# A minibinder against an archaeal alkyl hydroperoxide reductase AhpD

The starting design is a 70-residue minibinder that lays its first and third helices against a largely helical surface of its target, an archaeal alkyl hydroperoxide reductase AhpD. The structures and the changes in binding described here are all computed predictions, not measurements.

Target sequence: MGSWKQDCWIQVEIMTFEDELDAILAKGKEKAAEDILKAVEGTYGEVPYVFHFMKDRPEILLTKILHINAVLRSSTLDMKTIELIYIAVSAAIRCSHCLKLHIRIASNLGVPDDQIAAAIFLAGNLVNASVLATAARHLDEEAGICRACEMGSEPCEIHREGSRQQ

Starting design: MTEQERLDQAAEEARSKTLKFLMENGKDSETPEYKARLKQLVDDFVQALLKAGRNPMAYSPIIALGNADQ

Co-folded model of the target and the binder:
Amino acid sequence: MGSWKQDCWIQVEIMTFEDELDAILAKGKEKAAEDILKAVEGTYGEVPYVFHFMKDRPEILLTKILHINAVLRSSTLDMKTIELIYIAVSAAIRCSHCLKLHIRIASNLGVPDDQIAAAIFLAGNLVNASVLATAARHLDEEAGICRACEMGSEPCEIHREGSRQQ
Amino acid sequence: MTEQERLDQAAEEARSKTLKFLMENGKDSETPEYKARLKQLVDDFVQALLKAGRNPMAYSPIIALGNADQ
């Protein structure tokens, strides 16, 4: 088997996670955390309150940001898609700060306003469904009714585990 | 090699240069020469990421260090 897979592809040095940590920490964890907070403020015009809360705990701050990076790096989702997901989640969990930030980022990436609105409406659809499903089940359980059982002749998943006081 | 592979390789090369600089020069981090070089390395890295269609936010600690030392 001839090999003109010479070594031209393998000369890119692959830096490990440990190398990245060493590089980030080269001037000390307190200084690194300080510089990262300054860059966040310069980029977004403010620092989220959570990061200010962490400023005296540089290991927590740094590992939080590294986790965010790892999540983003592990995915092939494009940047516009990521921001639409963040918008929908932010809307659903009612984090106003997160929502404002990610709408701004999405707009700066060129995400059309109709897509931003669609993400918000889709989040609302699931929140509405959750309210109805939860409330309806509780109401029916107090009345001794199971809609799933009424549709079928076998015990449903809700009642397969048996009825218990709790 | 594909164009995407070429762009990803260039981005990884720029990342490696930036990380090596950070590891090797941490004690000089307050000099104007350090700050200027780190900024250039980070700017090159960001441009390589964007050309490759990759998200610079996935590398925010490295990029932040280059932007904080203005």

On the binder's first helix, Arg15 forms a salt bridge with target Glu20, and Arg15 and Ser16 hydrogen-bond to the backbone of a target loop. Binder Leu19, Leu22 and Met23 gather around target Ala23. On the third helix, binder residues 57 to 60 meet target Asn69, Leu72 and Arg73, while binder Pro61, Ala64 and Leu65 cover a nonpolar patch formed by target Ile24, Ile36 and Ile65. Each step makes one or two swaps in the parent, the best design so far.

1. With binder proline 56 changed to isoleucine, predicted affinity for the target is maintained. The proline, in the third helix, only grazes target Met79, and the isoleucine finds no lasting partner. There appears to be little contact to lose, and the starting design remains the parent.

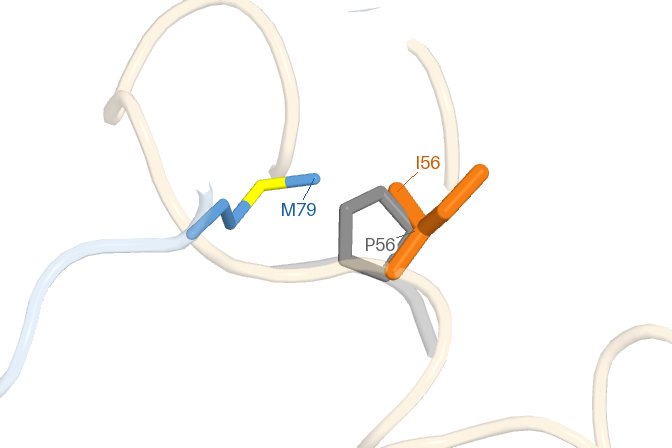
Proline 56 to isoleucine near target Met79, with the old side chain in gray, the new one in orange and target residues in blue. These views use one predicted model apiece and draw its polar contacts as dashes; the text goes by what most predictions agree on, which may be fewer bonds.

2. Changing glutamate 30 to aspartate together with alanine 58 to threonine is predicted to be unfavorable for binding. In the parent, binder Glu30 pairs with target Lys31, while binder Ala58 rests on target Leu72 and makes a backbone hydrogen bond to target Arg73. The variant cannot be placed reliably. A shorter acid may fall short of the lysine, or a branched threonine may crowd the helix contact, but the two effects cannot be separated.

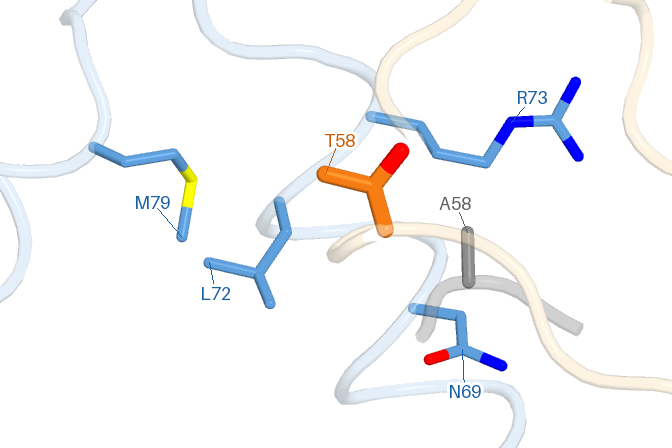
Alanine 58 to threonine, with target Asn69, Leu72, Arg73 and Met79.

3. One would expect the alanine 64 to isoleucine variant to bind more weakly than the parent. The methyl group of binder Ala64 lies against target Ile36, and with isoleucine no dependable arrangement of the complex emerges. A nonpolar partner does not always reward a larger nonpolar residue, and here the space may already be filled.

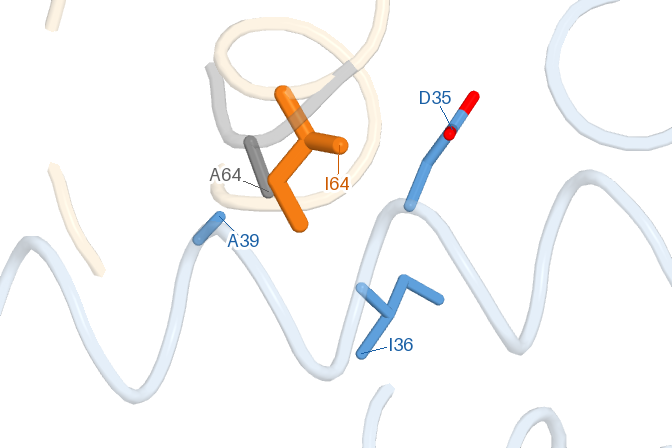
Alanine 64 to isoleucine, with target Asp35, Ile36 and Ala39.

4. Swapping methionine 1 to isoleucine leaves the parent's modelled grip on the target unchanged. Neither residue, at the very start of the binder chain, keeps in touch with the target, so the difference in shape probably goes unfelt. The swap is not kept.

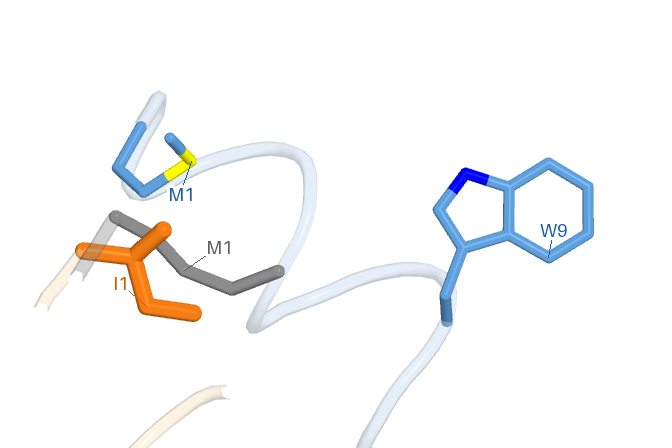
Binder methionine 1 to isoleucine, with the target's Met1 and Trp9.

5. Computed affinity holds steady after binder glutamate 13 is changed to leucine. The glutamate lies against target Val12, whereas the leucine only brushes it. Although leucine is chemically the closer match for valine, it makes no better contact, and the parent stays as it is.

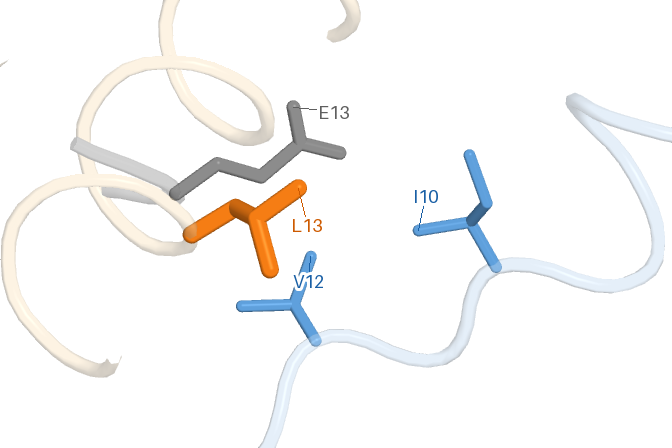
Binder glutamate 13 to leucine, beside target Ile10 and Val12.

6. The swap of glycine 26 to alanine is predicted to be favorable for binding. The glycine, in a binder loop after the first helix, only skims target Ala26 and Lys27, but the alanine settles against both. The added methyl group plausibly fills a small gap, and it may also restrict a flexible backbone. This variant becomes the parent.

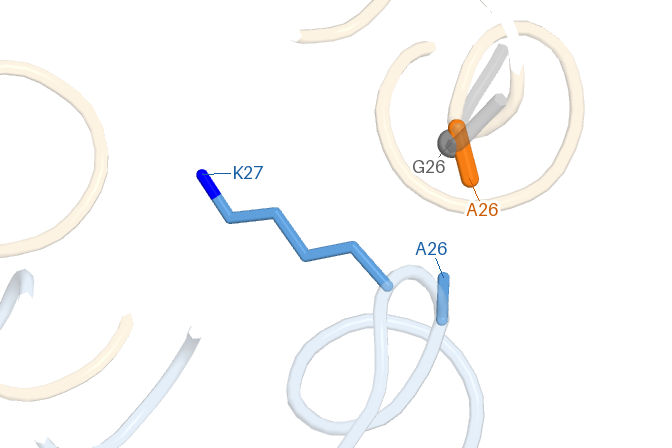
Binder glycine 26 to alanine, with target Ala26 and Lys27.

7. The glutamate 12 to methionine variant is expected to bind about as tightly as the new parent. Binder Glu12, on the first helix, lightly touches target Ile14 and Met15. Methionine makes no persistent contact, and elsewhere binder Ala58 comes away from target Leu72. These losses seem to cost little, but the swap is not carried forward.

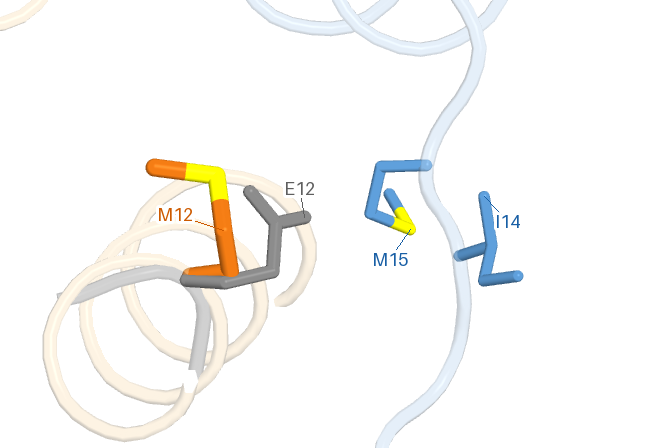
Glutamate 12 to methionine, near target Ile14 and Met15.

8. Changing alanine 64 to arginine greatly loosens the parent's predicted grip. The alanine's contact with target Ile36 gives way to a complex with no well-defined geometry. Arginine is long and charged, a poor match for a close nonpolar contact, and it probably adds the cost of burying a charge to the crowding suspected with isoleucine.

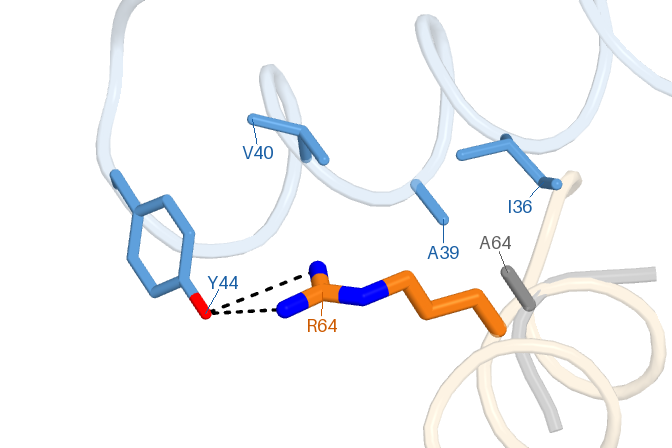
Alanine 64 to arginine, among target Ile36, Ala39, Val40 and Tyr44.

9. Following the swaps of glutamate 12 to lysine and alanine 64 to threonine, predicted affinity decreases sharply. The first reverses a charge at the binder's light contact with target Ile14 and Met15, and the second brings a branched, polar side chain to the site facing target Ile36. The binder's placement becomes uncertain. Earlier steps cast suspicion on position 64, but the lysine is not tested alone and may contribute.

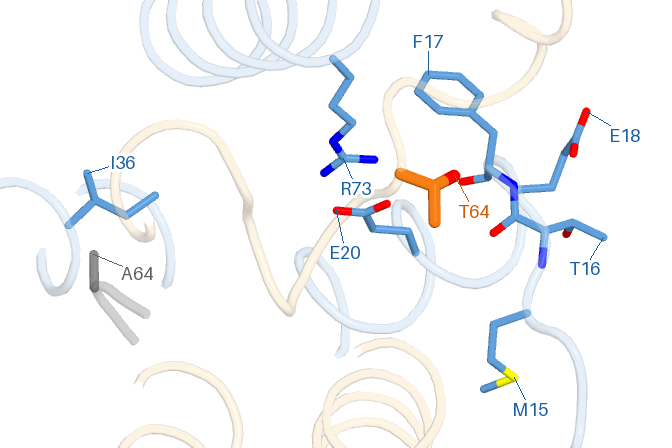
Alanine 64 to threonine, with the variant laid onto the parent's pose and target residues including Met15, Glu20, Ile36 and Arg73.

10. The computed effect of changing glutamate 12 to tryptophan is unfavorable for binding. Where the glutamate grazes target Ile14 and Met15, the variant offers no trustworthy contacts to compare. Since flexible methionine is tolerated here, the bulk of a rigid ring beside the target loop is a likelier cause than the loss of charge.

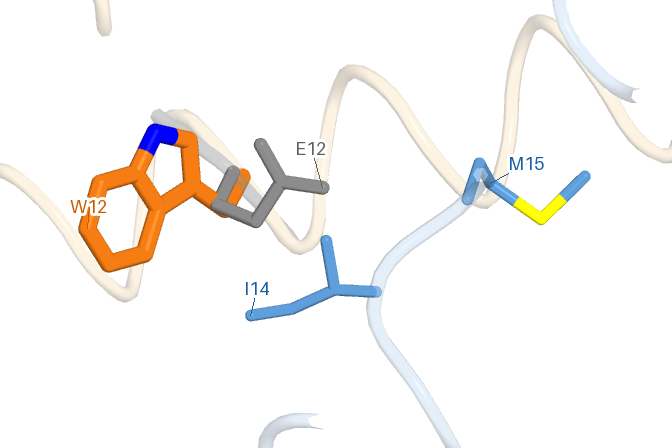
Glutamate 12 to tryptophan, near target Ile14 and Met15.

11. One would expect the proline 56 to tryptophan variant to bind more weakly than the parent. The ring reaches target Tyr44 as well as Met79, but only brushes them. Elsewhere, binder Ser29 replaces binder Ala26 against target Lys27, and binder Ala58 gains a backbone hydrogen bond to target Asn69. Isoleucine is tolerated at this position, so the larger tryptophan may be shifting the binder's seating without earning a firm contact.

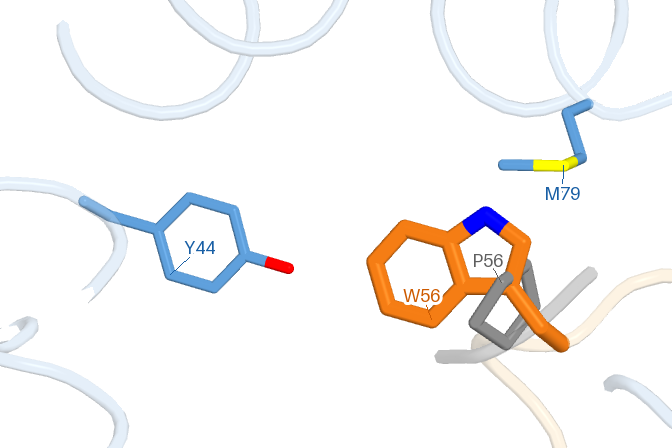
Proline 56 to tryptophan, with target Tyr44 and Met79.

12. Grafting two swaps onto the parent, serine 60 to glutamine and isoleucine 62 to leucine, loosens its modelled grip. The serine's hydrogen bond to target Asn69 becomes a backbone one, and the leucine gives up the isoleucine's hold on target Glu20 and Ile24. Binder Pro61 leaves target Asn69 and meets target Ile36 and Leu62, while binder Arg15 and Met57 lose hydrogen bonds. The interface seems to shift as a whole, and neither swap can be blamed alone.

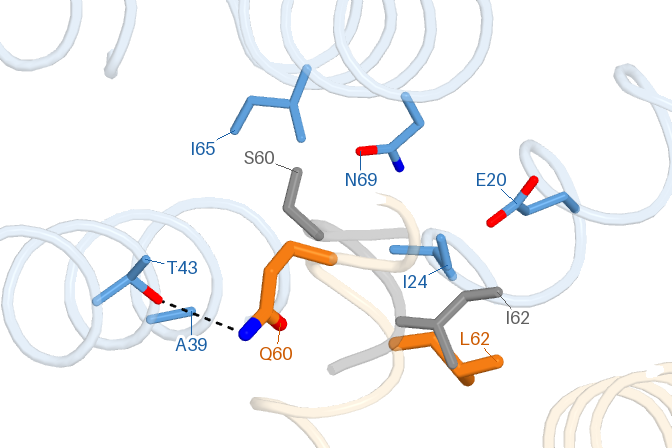
Serine 60 to glutamine and isoleucine 62 to leucine, with target residues including Glu20, Ile24, Ile65 and Asn69.

13. When arginine 15 is changed to glutamate, predicted affinity falls steeply. Binder Arg15 forms a salt bridge with target Glu20 and a hydrogen bond to the backbone of target Met15, whereas the variant has no reliable bound position. Glutamate would set one negative charge against another and cannot donate hydrogen bonds as arginine does, which likely explains the loss.

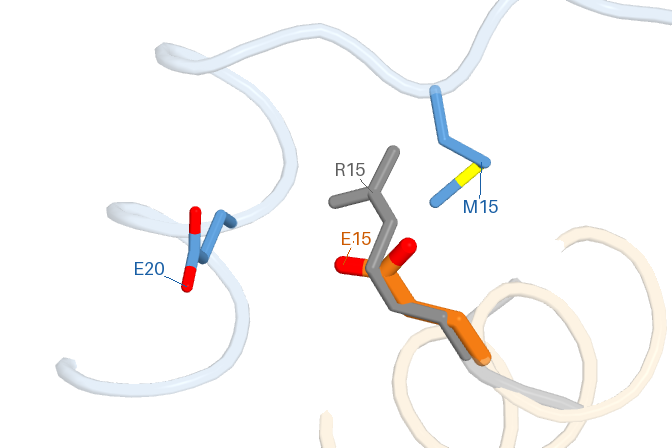
Binder arginine 15 to glutamate, with target Met15 and Glu20.

14. Changing lysine 20 to arginine along with proline 61 to alanine is predicted to be strongly favorable for binding. Binder Lys20 only grazes target Met15 in the parent, while Arg20 forms a salt bridge with target Glu13, a pairing the lysine makes in the starting design. Binder Pro61 lies against target Ile24, Ile65 and Asn69; the alanine keeps the Ile65 contact and makes a backbone hydrogen bond to Asn69, perhaps because it has the amide hydrogen that proline lacks. Binder Ser29 and Ser60 also close onto target Lys27 and Ile65, respectively. Either swap or both may be responsible, and both pass into the new parent.

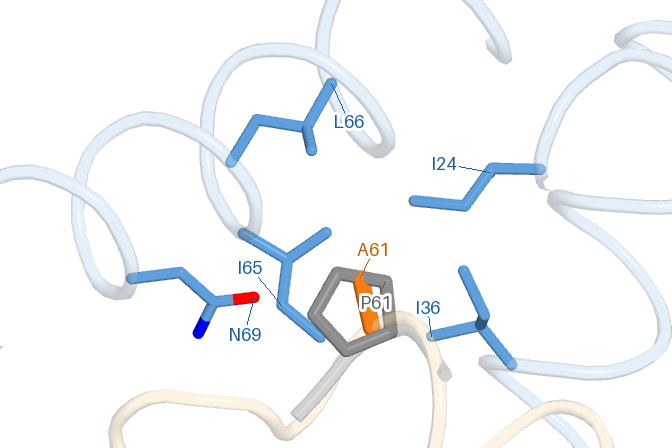
Proline 61 to alanine, among target Ile24, Ile36, Ile65, Leu66 and Asn69.

15. The glycine 53 to proline variant is expected to bind far more weakly than this parent. Binder Gly53, in the loop before the third helix, has only a glancing contact with target Met79, too little to explain the result, and the variant's placement is unresolved. The loop may need a backbone conformation that glycine allows and the proline ring forbids.

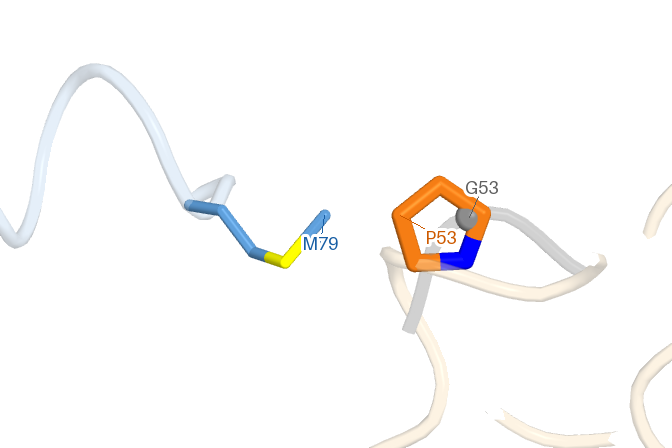
Glycine 53 to proline near target Met79, with the variant laid onto the parent's pose.

16. Swapping glutamate 12 to alanine and methionine 23 to phenylalanine leaves the predicted grip unchanged. In this parent binder Glu12 hydrogen-bonds to the backbone of target Met15, while the alanine merely skims target Val12. The phenylalanine covers target Asp22 and Ala23 just as the methionine does. Both swaps may be harmless, or their effects may cancel, and neither is kept.

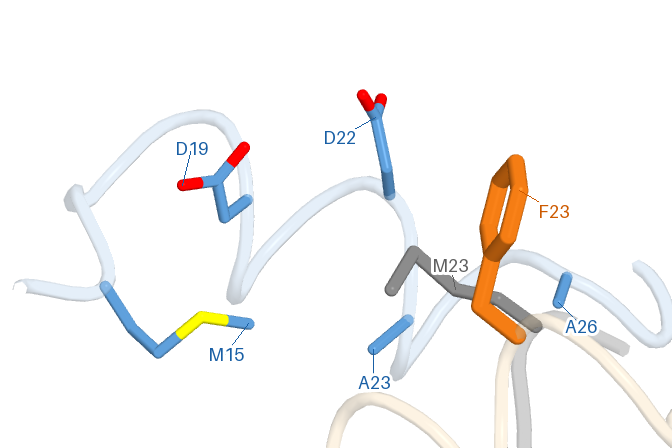
Methionine 23 to phenylalanine, with target Met15, Asp19, Asp22, Ala23 and Ala26.

17. After isoleucine 62 is changed to glycine, computed affinity decreases greatly. Binder Ile62 rests against target Glu20 and Ile24, and without its side chain the binder finds no convincing seat. Glycine both removes nonpolar surface and tends to destabilize a helix, and either could matter here.

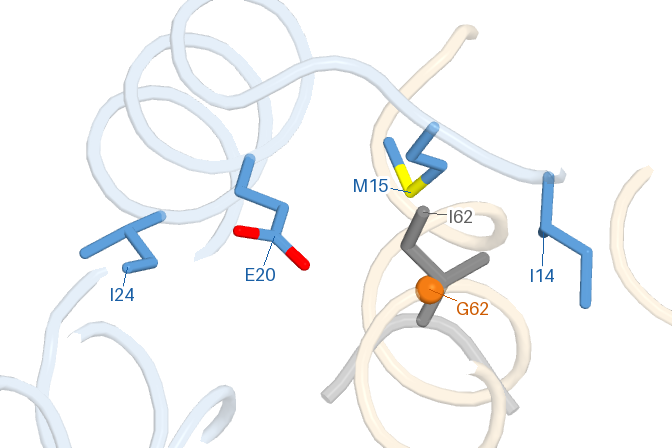
Isoleucine 62 to glycine, with target Ile14, Met15, Glu20 and Ile24.

18. The swap of isoleucine 62 to asparagine is predicted to be strongly unfavorable for binding. The asparagine hydrogen-bonds to target Glu20 but does not reproduce the packing against that residue and target Ile24. Binder Arg15 also loses its packing against target Met15, as do binder Ser60 and Ala61 against target Ile65. A new hydrogen bond appears to be poor compensation for a well-fitted nonpolar side chain.

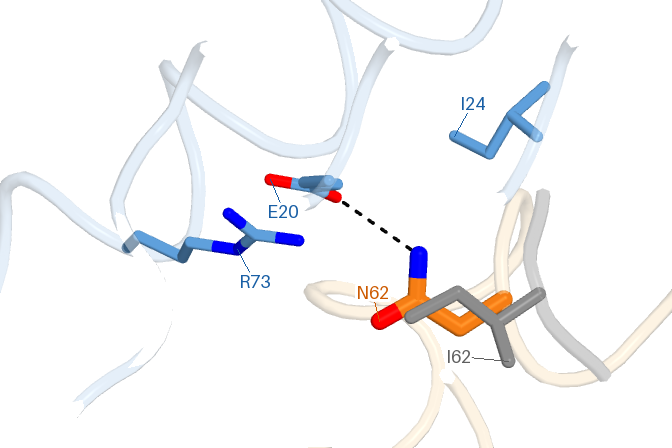
Isoleucine 62 to asparagine, with target Glu20, Ile24 and Arg73.

19. One would expect the glutamine 9 to tryptophan variant to bind about as tightly as the parent. Both side chains, early in the binder's first helix, lean on target Val12. The larger ring gains no further partner, which may be why it adds nothing, and the parent is retained.

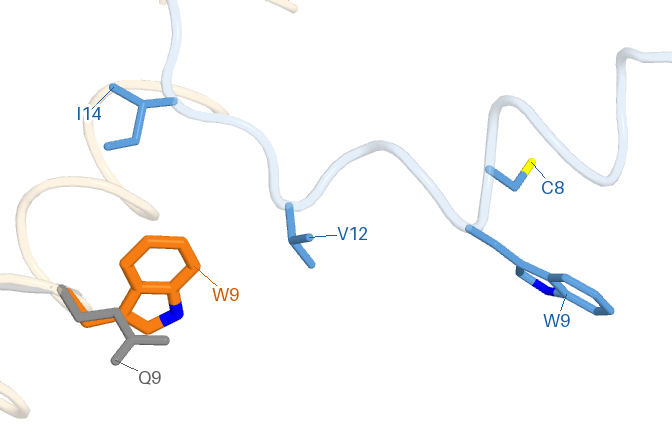
Binder glutamine 9 to tryptophan, with the target's Cys8, Trp9, Val12 and Ile14.

The best design overall is the one from step 14. It carries glycine 26 to alanine, lysine 20 to arginine and proline 61 to alanine. Its interface is modelled with confidence, and it is predicted to bind far better than the starting design.

Final design: MTEQERLDQAAEEARSKTLRFLMENAKDSETPEYKARLKQLVDDFVQALLKAGRNPMAYSAIIALGNADQ

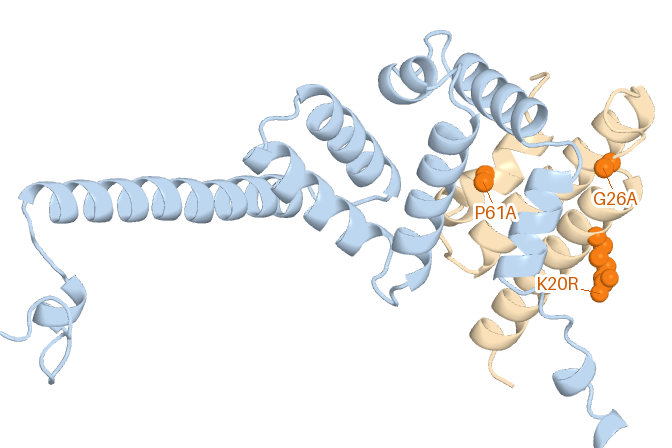
The final complex, with the target in pale blue, the binder in pale orange and the side chains that differ from the start as orange spheres.

Against this target, the predictions favor complementary charges along the binder's first helix: Arg15 opposite target Glu20, and Arg20 opposite target Glu13. Nonpolar binder residues at 19, 22 and 23 cover target Ala23, and in the following loop alanine suits position 26 better than glycine.

On the third helix, they favor close fit over added size. Binder position 62 does best with isoleucine against target Glu20 and Ile24, and position 64 with alanine against target Ile36. Binder Ser60 and Ala61 engage target Ile65 and Asn69, although the benefit of Ala61 is seen only in company with Arg20.

The changes to avoid in the binder, by these predictions, are an acid at 15, larger side chains at 64, glycine or asparagine at 62, proline at 53, and tryptophan at 12 or 56. The nonpolar replacements tried at binder positions 1, 9 and 13 are tolerated but bring no predicted gain.